User: What surface does this binder cover on its target, a histidine-containing phosphotransfer protein from Triticinae?

Target: MAAAAIRGQINVLIATMFNTGLVDDAFLQLQRMREQGRETPAHVVEVMNRFLIDAERIINDISGLMINEPEVDFDKVDGLVQQLKVTCSSVGAKRLNLCCVQHFSPEAKNKEGYLEALGRVRFQFYDLRSMFKIIMEVVPYVHMLYFYYQLLTSIIIH

Starting binder: MDEVQEEIDRLDRDYAKRGLKNVLEFAKLLEESPSPDEAEKAIYGFLKIQDEDYKRFLEDFREIIRKEK

In silico complex, binder last:
């Protein structure tokens, strides 16, 4: 498979992530920094990897508070959820951020509600991680964004 | 409690592998697409698979949590 074809695949992935709301413009800006020559591919990979490490740690800490304790300290959970939302914003992880906002809500502030929210957040994180790992492994090959962006926009906006 | 966390970790790994496989298949189908119509089918197919995996993950996660009650 030619390098141009691999770059086409990654451009489509990034466009899909943006057009489906998985990421926002901050994520696209991070990818553009690499292409503009200011930031090395290694720096972009480092930023993405640090997010994955931090987010997973926070999610696991929430899980511990919710699952391993006989009584749930909801204020501590809310504090960790806020940290996760801030971390998401830094890399443009839009869907995960919105998942936190939507499901860790005052109406869901009980053990059953927050456990449901936790499951939703865990999946959204691992879905995002799968896509990030592909991008980080082939990031120098991303060039063909506009073709697939145009196609995805015509499908999703409608 | 350690058993619940281990089951959750296993569930996470299983669905991360599914997600990676789904994304790689999607990228391949788009690369091979001869027209916008075929690319559109690949995109909708991918979105449907991801939604199905999401629903299945939630059911599996709920089952793990329910066993601890």
């Amino acid at each position: 498979m030619a390098a141009a074809a691999i770059r086409g695949q990654i451009n489509v992935l990034i466009a899909t992530m943006f057009n489906t709301g998985l990421v926002d413009d901050a994520f696209l800006q991070l990818q553009r920094m690499r292409e503009q020559g200011r930031e090395t591919p290694a720096h972009v990979v480092e930023v993405m990897n640090r997010f994955l490490i931090d987010a997973e740690r926070i999610i696991n800490d929430i899980s511990g508070l919710m699952i391993n304790e006989p009584e749930v300290d909801f204020d501590k959970v809310d504090g960790l959820v806020q940290q996760l939302k801030v971390t998401c914003s830094s890399v443009g992880a839009k869907r995960l951020n919105l998942c936190c906002v939507q499901h860790f809500s005052p109406e869901a502030k009980n053990k059953e509600g927050y456990l449901e929210a936790l499951g939703r957040v865990r999946f959204q994180f691992y879905d995002l991680r799968s896509m990030f790992k592909i991008i980080m492994e082939v990031v120098p090959y991303v060039h063909m964004l506009y073709f697939y962006y145009q196609l995805l926009t015509s499908i999703i906006i409608h | 409690m350690d058993e619940v966390q281990e089951e959750i970790d296993r569930l996470d790994r299983d669905y991360a592998k599914r997600g990676l496989k789904n994304v790689l298949e999607f990228a391949k189908l788009l690369e091979e697409s001869p027209s916008p119509d075929e690319a559109e089918k690949a995109i909708y197919g991918f979105l449907k698979i991801q939604d199905e995996d999401y629903k299945r993950f939630l059911e599996d996660f709920r089952e793990i949590i329910r066993k601890e009650k």

Model: The 69-residue minibinder lays two helices across a helical surface that includes the target's Ile67, the stretch from Leu115 to Asp127, and Ile134. All structures and binding changes here are computed predictions, not measurements. Each mutation is made in the reference, the best binder so far.

User: In the binder's second helix, Arg62 forms a salt bridge with the target's Glu116, near the like-charged target Arg120. Does arginine 62 to glycine improve binding?

Model: No, predicted binding declines, and no reliable pose emerges. Glycine gives up the salt bridge and may also loosen the helix.

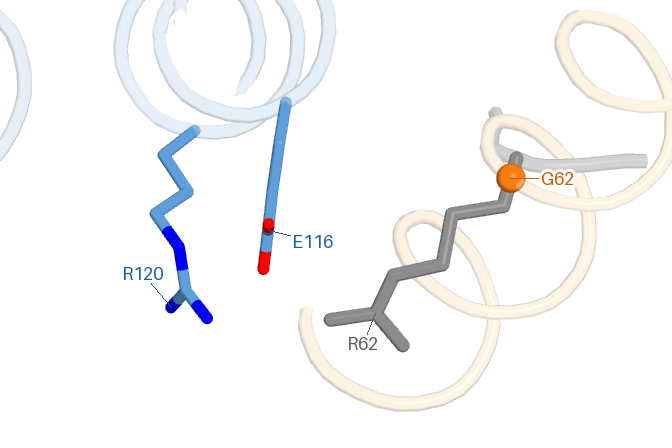
Arginine 62 to glycine beside target Glu116 and Arg120, with the old side chain gray, the new one orange and target residues blue. Each close-up shows one of several predicted models, with close polar atoms joined by dashes; the discussion ignores those that don't recur across predictions.

User: Ala27, in the first helix, has no consistent target contact. Does alanine 27 to asparagine reduce the binder's hold?

Model: Yes, the modelled hold weakens and the placement becomes uncertain. No lost contact explains this, though asparagine is polar and a poor helix former.

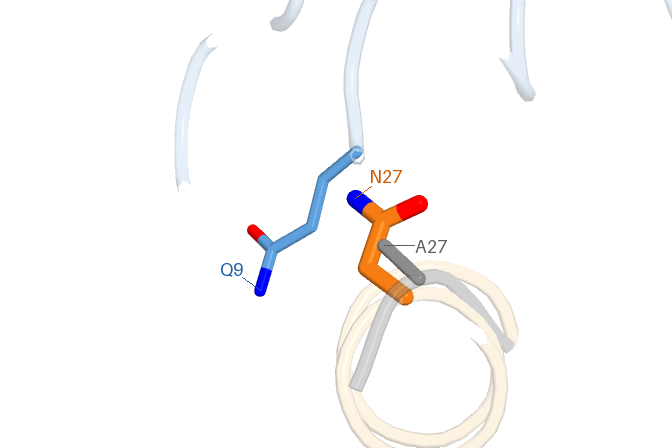
Alanine 27 to asparagine, overlaid on the earlier pose, near target Gln9.

User: Back at the residue paired with target Glu116, is arginine 62 to glutamine likely to make the binder stickier?

Model: No, it is predicted to be less sticky, again without a dependable pose. Glutamine suits helices, so the positive charge missing from both replacements probably matters.

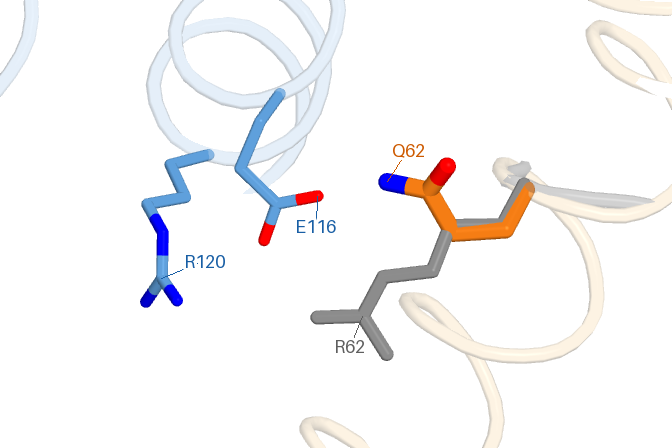
Arginine 62 to glutamine, overlaid on the earlier pose, near target Glu116 and Arg120.

User: Phe57, in the second helix, rests on the target's Gly119 and Phe123. Does phenylalanine 57 to tyrosine improve recognition?

Model: Yes, predicted recognition improves, and this becomes the reference. Tyrosine keeps the same partners, its ring lying where the target's glycine leaves room. The contacts don't reveal why the hydroxyl helps.

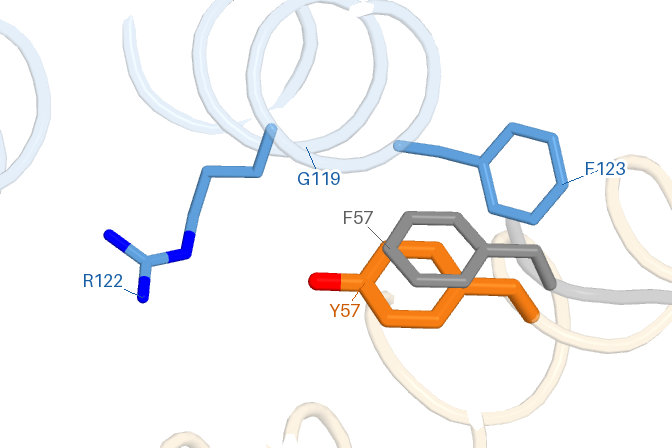
Phenylalanine 57 to tyrosine with target Gly119, Arg122 and Phe123.

User: A turn away, Asp53 also leans on target Phe123. Does aspartate 53 to glutamine bind better than the reference?

Model: No, computed binding declines. Glutamine only grazes Phe123, so the shorter side chain may fit better, although the lost charge could also matter.

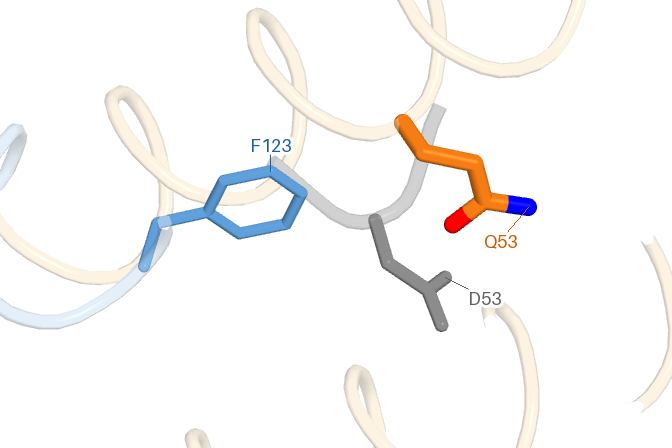
Aspartate 53 to glutamine beside target Phe123.

User: Neighboring Tyr54 hydrogen-bonds to the target's Arg120 and lies against both it and Phe123. Does tyrosine 54 to histidine loosen the hold?

Model: Yes, the predicted hold is reduced, with no trustworthy pose. The smaller ring probably cannot match tyrosine's combination of packing and reach.

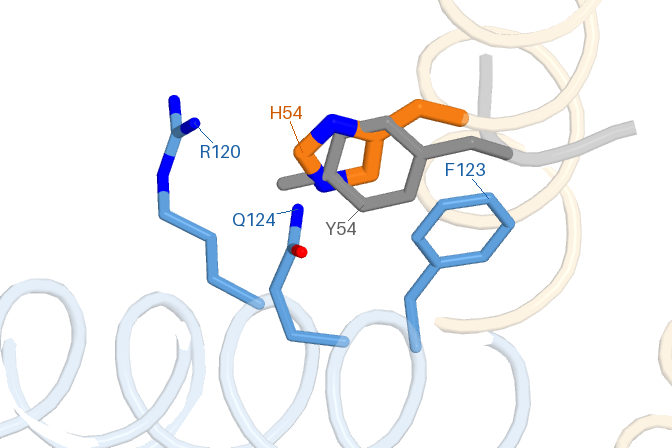
Tyrosine 54 to histidine with target Arg120, Phe123 and Gln124.

User: Glu68, in the binder's tail, just brushes the target's Ile67 and Lys111. Is glutamate 68 to valine likely to be stickier?

Model: Yes, it is predicted to be much stickier, and it becomes the reference. Valine settles against Ile67, and the binder's Lys69 gains a backbone hydrogen bond to Lys111. A nonpolar side chain plausibly suits that isoleucine and steadies the tail.

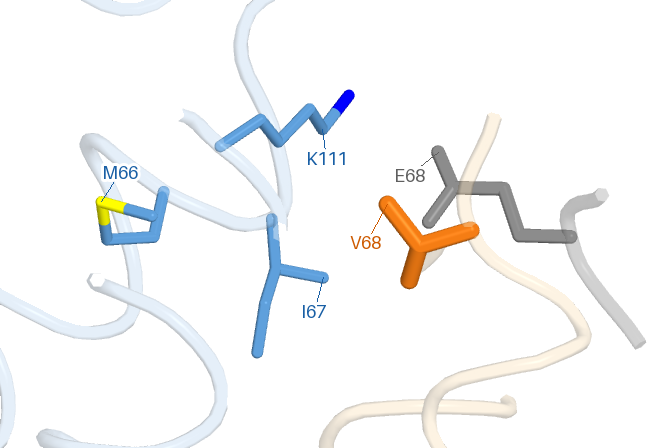
Glutamate 68 to valine with target Met66, Ile67 and Lys111.

User: Gln5, early in the first helix, skims the target's Ser63, Ile67 and Arg122. Does glutamine 5 to glutamate improve recognition?

Model: No, modelled recognition is about the same, so the reference stays. Glutamate touches and hydrogen-bonds to target Asn68, while the binder's Ile43 loses target Leu152. These changes may offset each other.

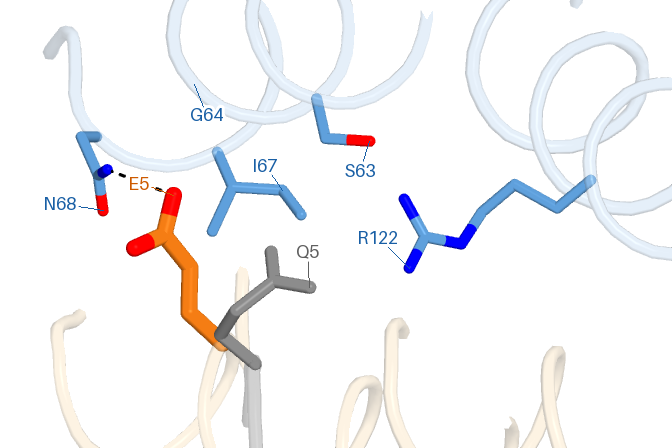
Glutamine 5 to glutamate with target Ser63, Ile67, Asn68 and Arg122.

User: Further along, Ala16 has only glancing contact with target Ser130. Does alanine 16 to tyrosine improve binding?

Model: No, predicted binding falls. The ring reaches target Arg129, but the binder's Ile43 comes off target Leu152. The added bulk may disturb how the binder sits.

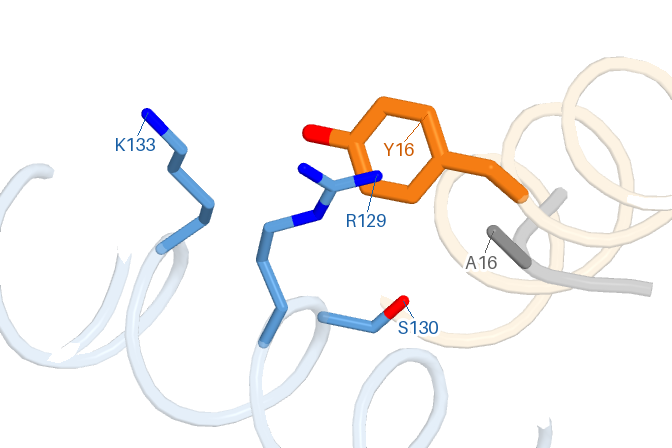
Alanine 16 to tyrosine with target Arg129, Ser130 and Lys133.

User: Returning to the ring against target Arg120 and Phe123, does tyrosine 54 to glutamate reduce the hold?

Model: Yes, the computed hold is weaker. Glutamate forms a salt bridge with Arg120 and still touches Phe123, but the binder's Leu24, Ala27 and Leu30 lose target Ile134, Gln9 and Val12, respectively. Together with the histidine design, this suggests that tyrosine's broad ring matters more than charge pairing.

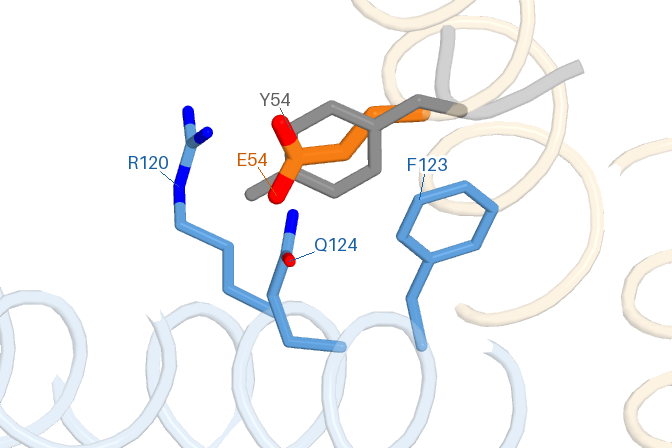
Tyrosine 54 to glutamate with target Arg120, Phe123 and Gln124.

User: Val23, in the first helix, nestles against the target's Leu13, Met131 and Ile134. Is valine 23 to isoleucine likely to be stickier?

Model: No, it is predicted to be far less sticky. The pose shifts and isoleucine keeps only Ile134. The binder's Leu24 loses that residue, while its Ala27 and Glu31 lose target Gln9. The site seems too tight for an extra carbon.

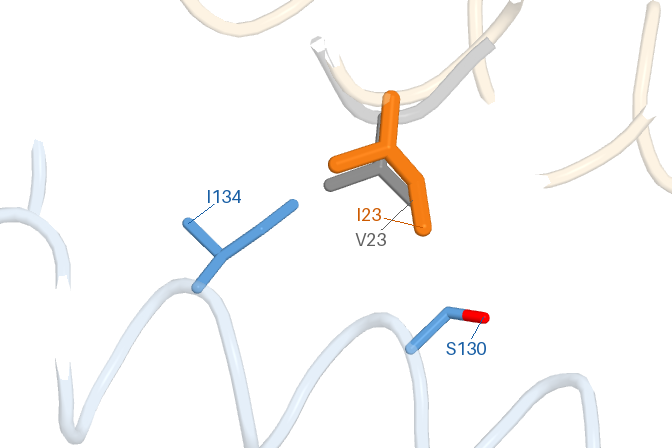
Valine 23 to isoleucine, with the old binder overlaid on the new pose, near target Ser130 and Ile134.

User: In the current reference, Ala27 touches target Gln9. Does alanine 27 to phenylalanine improve recognition?

Model: Yes, predicted recognition improves greatly, making this the reference. Phenylalanine contacts the target's Gln9, Ile10, Leu13 and Ile134, with a backbone hydrogen bond to Gln9. The binder's Phe46 gains target Leu13, although its Leu24 and Glu31 lose Ile134 and Gln9, respectively. The ring probably fills a hydrophobic patch that neither alanine nor asparagine can cover.

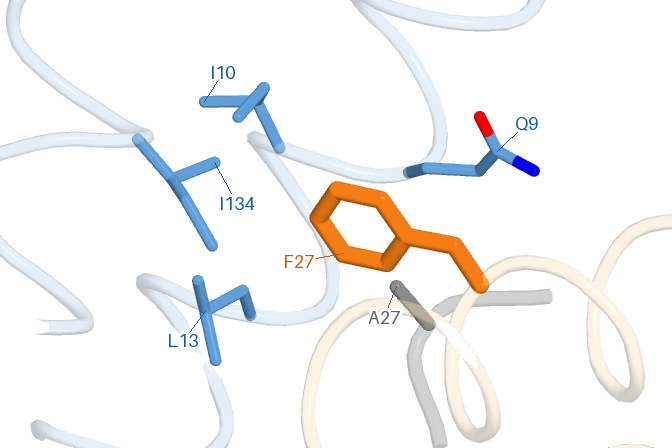
Alanine 27 to phenylalanine with target Gln9, Ile10, Leu13 and Ile134.

User: Leu20, on the same helix, also rests on target Ile134. Does leucine 20 to arginine bind better?

Model: No, predicted binding is on a par, and leucine stays. Arginine keeps Ile134 and adds a salt bridge to target Glu137, while the binder's Met1 reaches target Ile67. The bridge may gain little because water competes for the charges.

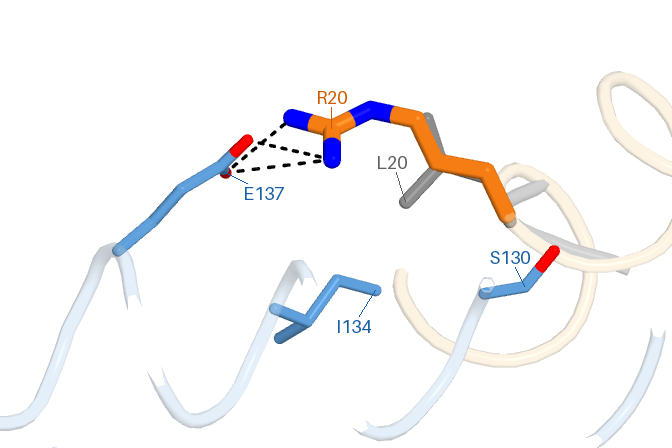
Leucine 20 to arginine with target Ser130, Ile134 and Glu137.

User: Val23 now rests on target Ile134. Does valine 23 to threonine weaken the hold?

Model: Yes, the modelled hold drops sharply. Threonine still touches Ile134, and the binder's Phe46 trades target Leu13 for Met131. Since threonine is about valine's size, the isoleucine and threonine designs together suggest a need for both compactness and nonpolar character.

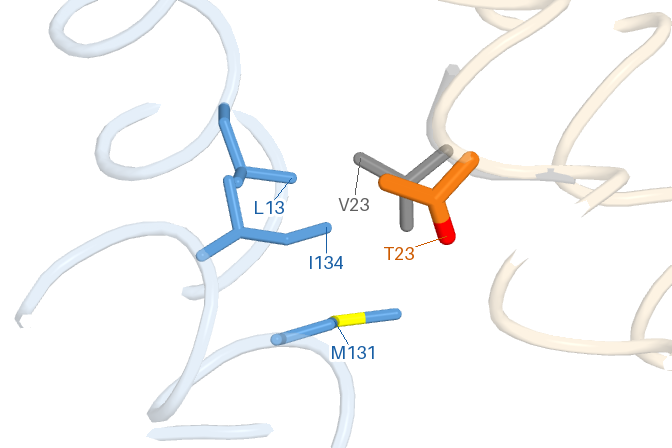
Valine 23 to threonine with target Leu13, Met131 and Ile134.

User: Ile8, in the first helix, lies against target Arg122. Is isoleucine 8 to arginine likely to be stickier?

Model: No, it is expected to be much less sticky, and its placement is unresolved. A positive charge beside Arg122 probably brings repulsion where there was nonpolar packing.

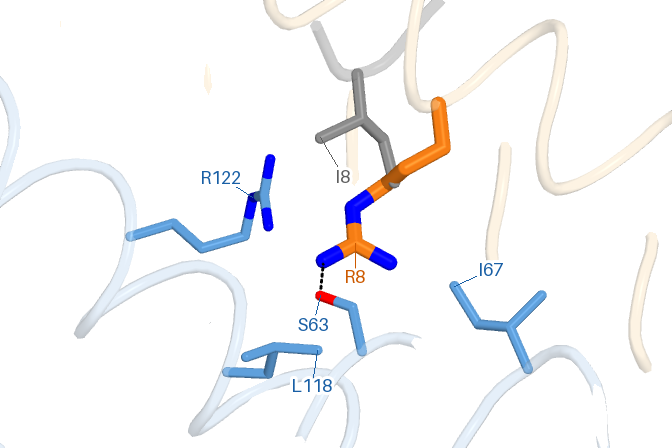
Isoleucine 8 to arginine with target Ser63, Ile67, Leu118 and Arg122.

User: Glu25, also in that helix, makes no lasting target contact. Does glutamate 25 to asparagine improve recognition?

Model: No, computed recognition is essentially unchanged, so it is not kept. Asparagine also stays clear of the target, which may explain the tolerance, though the binder's Phe46 and Leu47 pick up target Thr16.

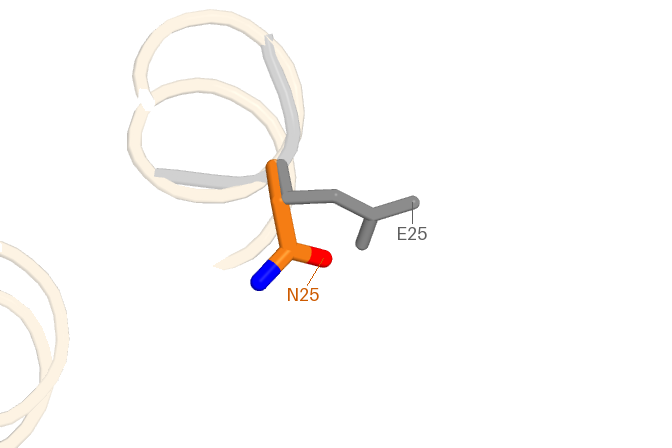
Glutamate 25 to asparagine, with no target residue close enough to draw.

User: Ala39, in the second helix, likewise has no regular partner. Does alanine 39 to glutamine improve binding?

Model: No, predicted binding is comparable, and alanine stays. Glutamine just grazes target Val12, probably too lightly to matter.

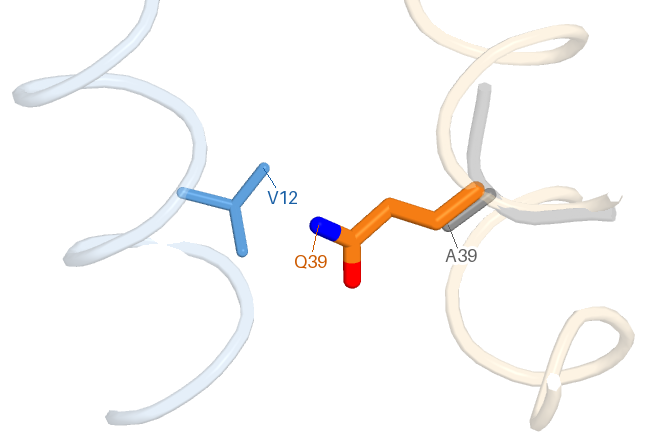
Alanine 39 to glutamine near target Val12.

User: In this reference, Gln5 lightly touches the target's Ser63 and Ile67. Does glutamine 5 to glutamate reduce the hold here?

Model: No, the predicted hold is about the same, and the reference stands. Glutamate lies against target Ile67 and hydrogen-bonds to target Asn68, but that polar bond again seems to add little.

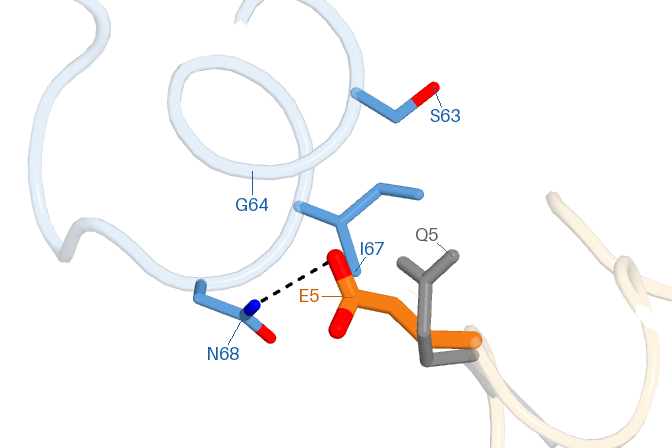
Glutamine 5 to glutamate with target Ser63, Gly64, Ile67 and Asn68.

User: Which design is best overall?

Model: The one carrying phenylalanine 57 to tyrosine, glutamate 68 to valine and alanine 27 to phenylalanine. It is predicted to bind far better than the starting binder, with a confidently modelled interface.

Final binder: MDEVQEEIDRLDRDYAKRGLKNVLEFFKLLEESPSPDEAEKAIYGFLKIQDEDYKRYLEDFREIIRKVK

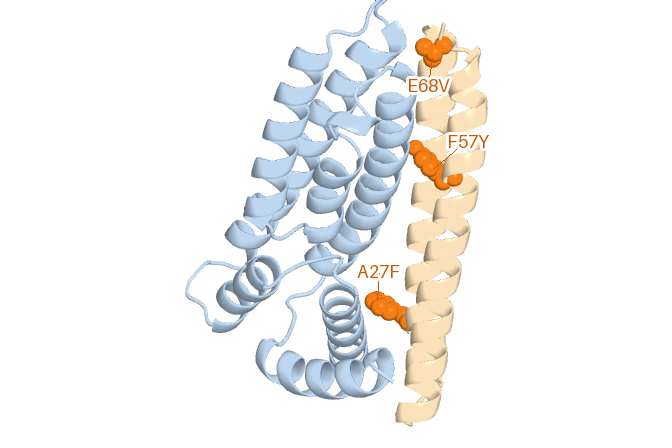
The final complex, with the target pale blue, the binder pale orange and side chains that differ from the start as orange spheres.

User: What does this target want from a binder?

Model: The predictions favor hydrophobic side chains sized to each site. At binder position 27, a large ring covers the target's Ile10, Leu13 and Ile134, with compact valine nearby at 23. Valine at 68 suits target Ile67, and isoleucine at 8 suits the flank of target Arg122.

On the second helix, they favor tyrosines at 54 and 57 over the target's Gly119, Arg120 and Phe123, aspartate at 53, and arginine at 62 to pair with target Glu116.

They disfavor extra bulk at 16 or 23, polar replacements at 23 or 27, positive charge at 8, and giving up Tyr54 or Arg62. New polar contacts from binder positions 5 and 20 bring no clear predicted gain.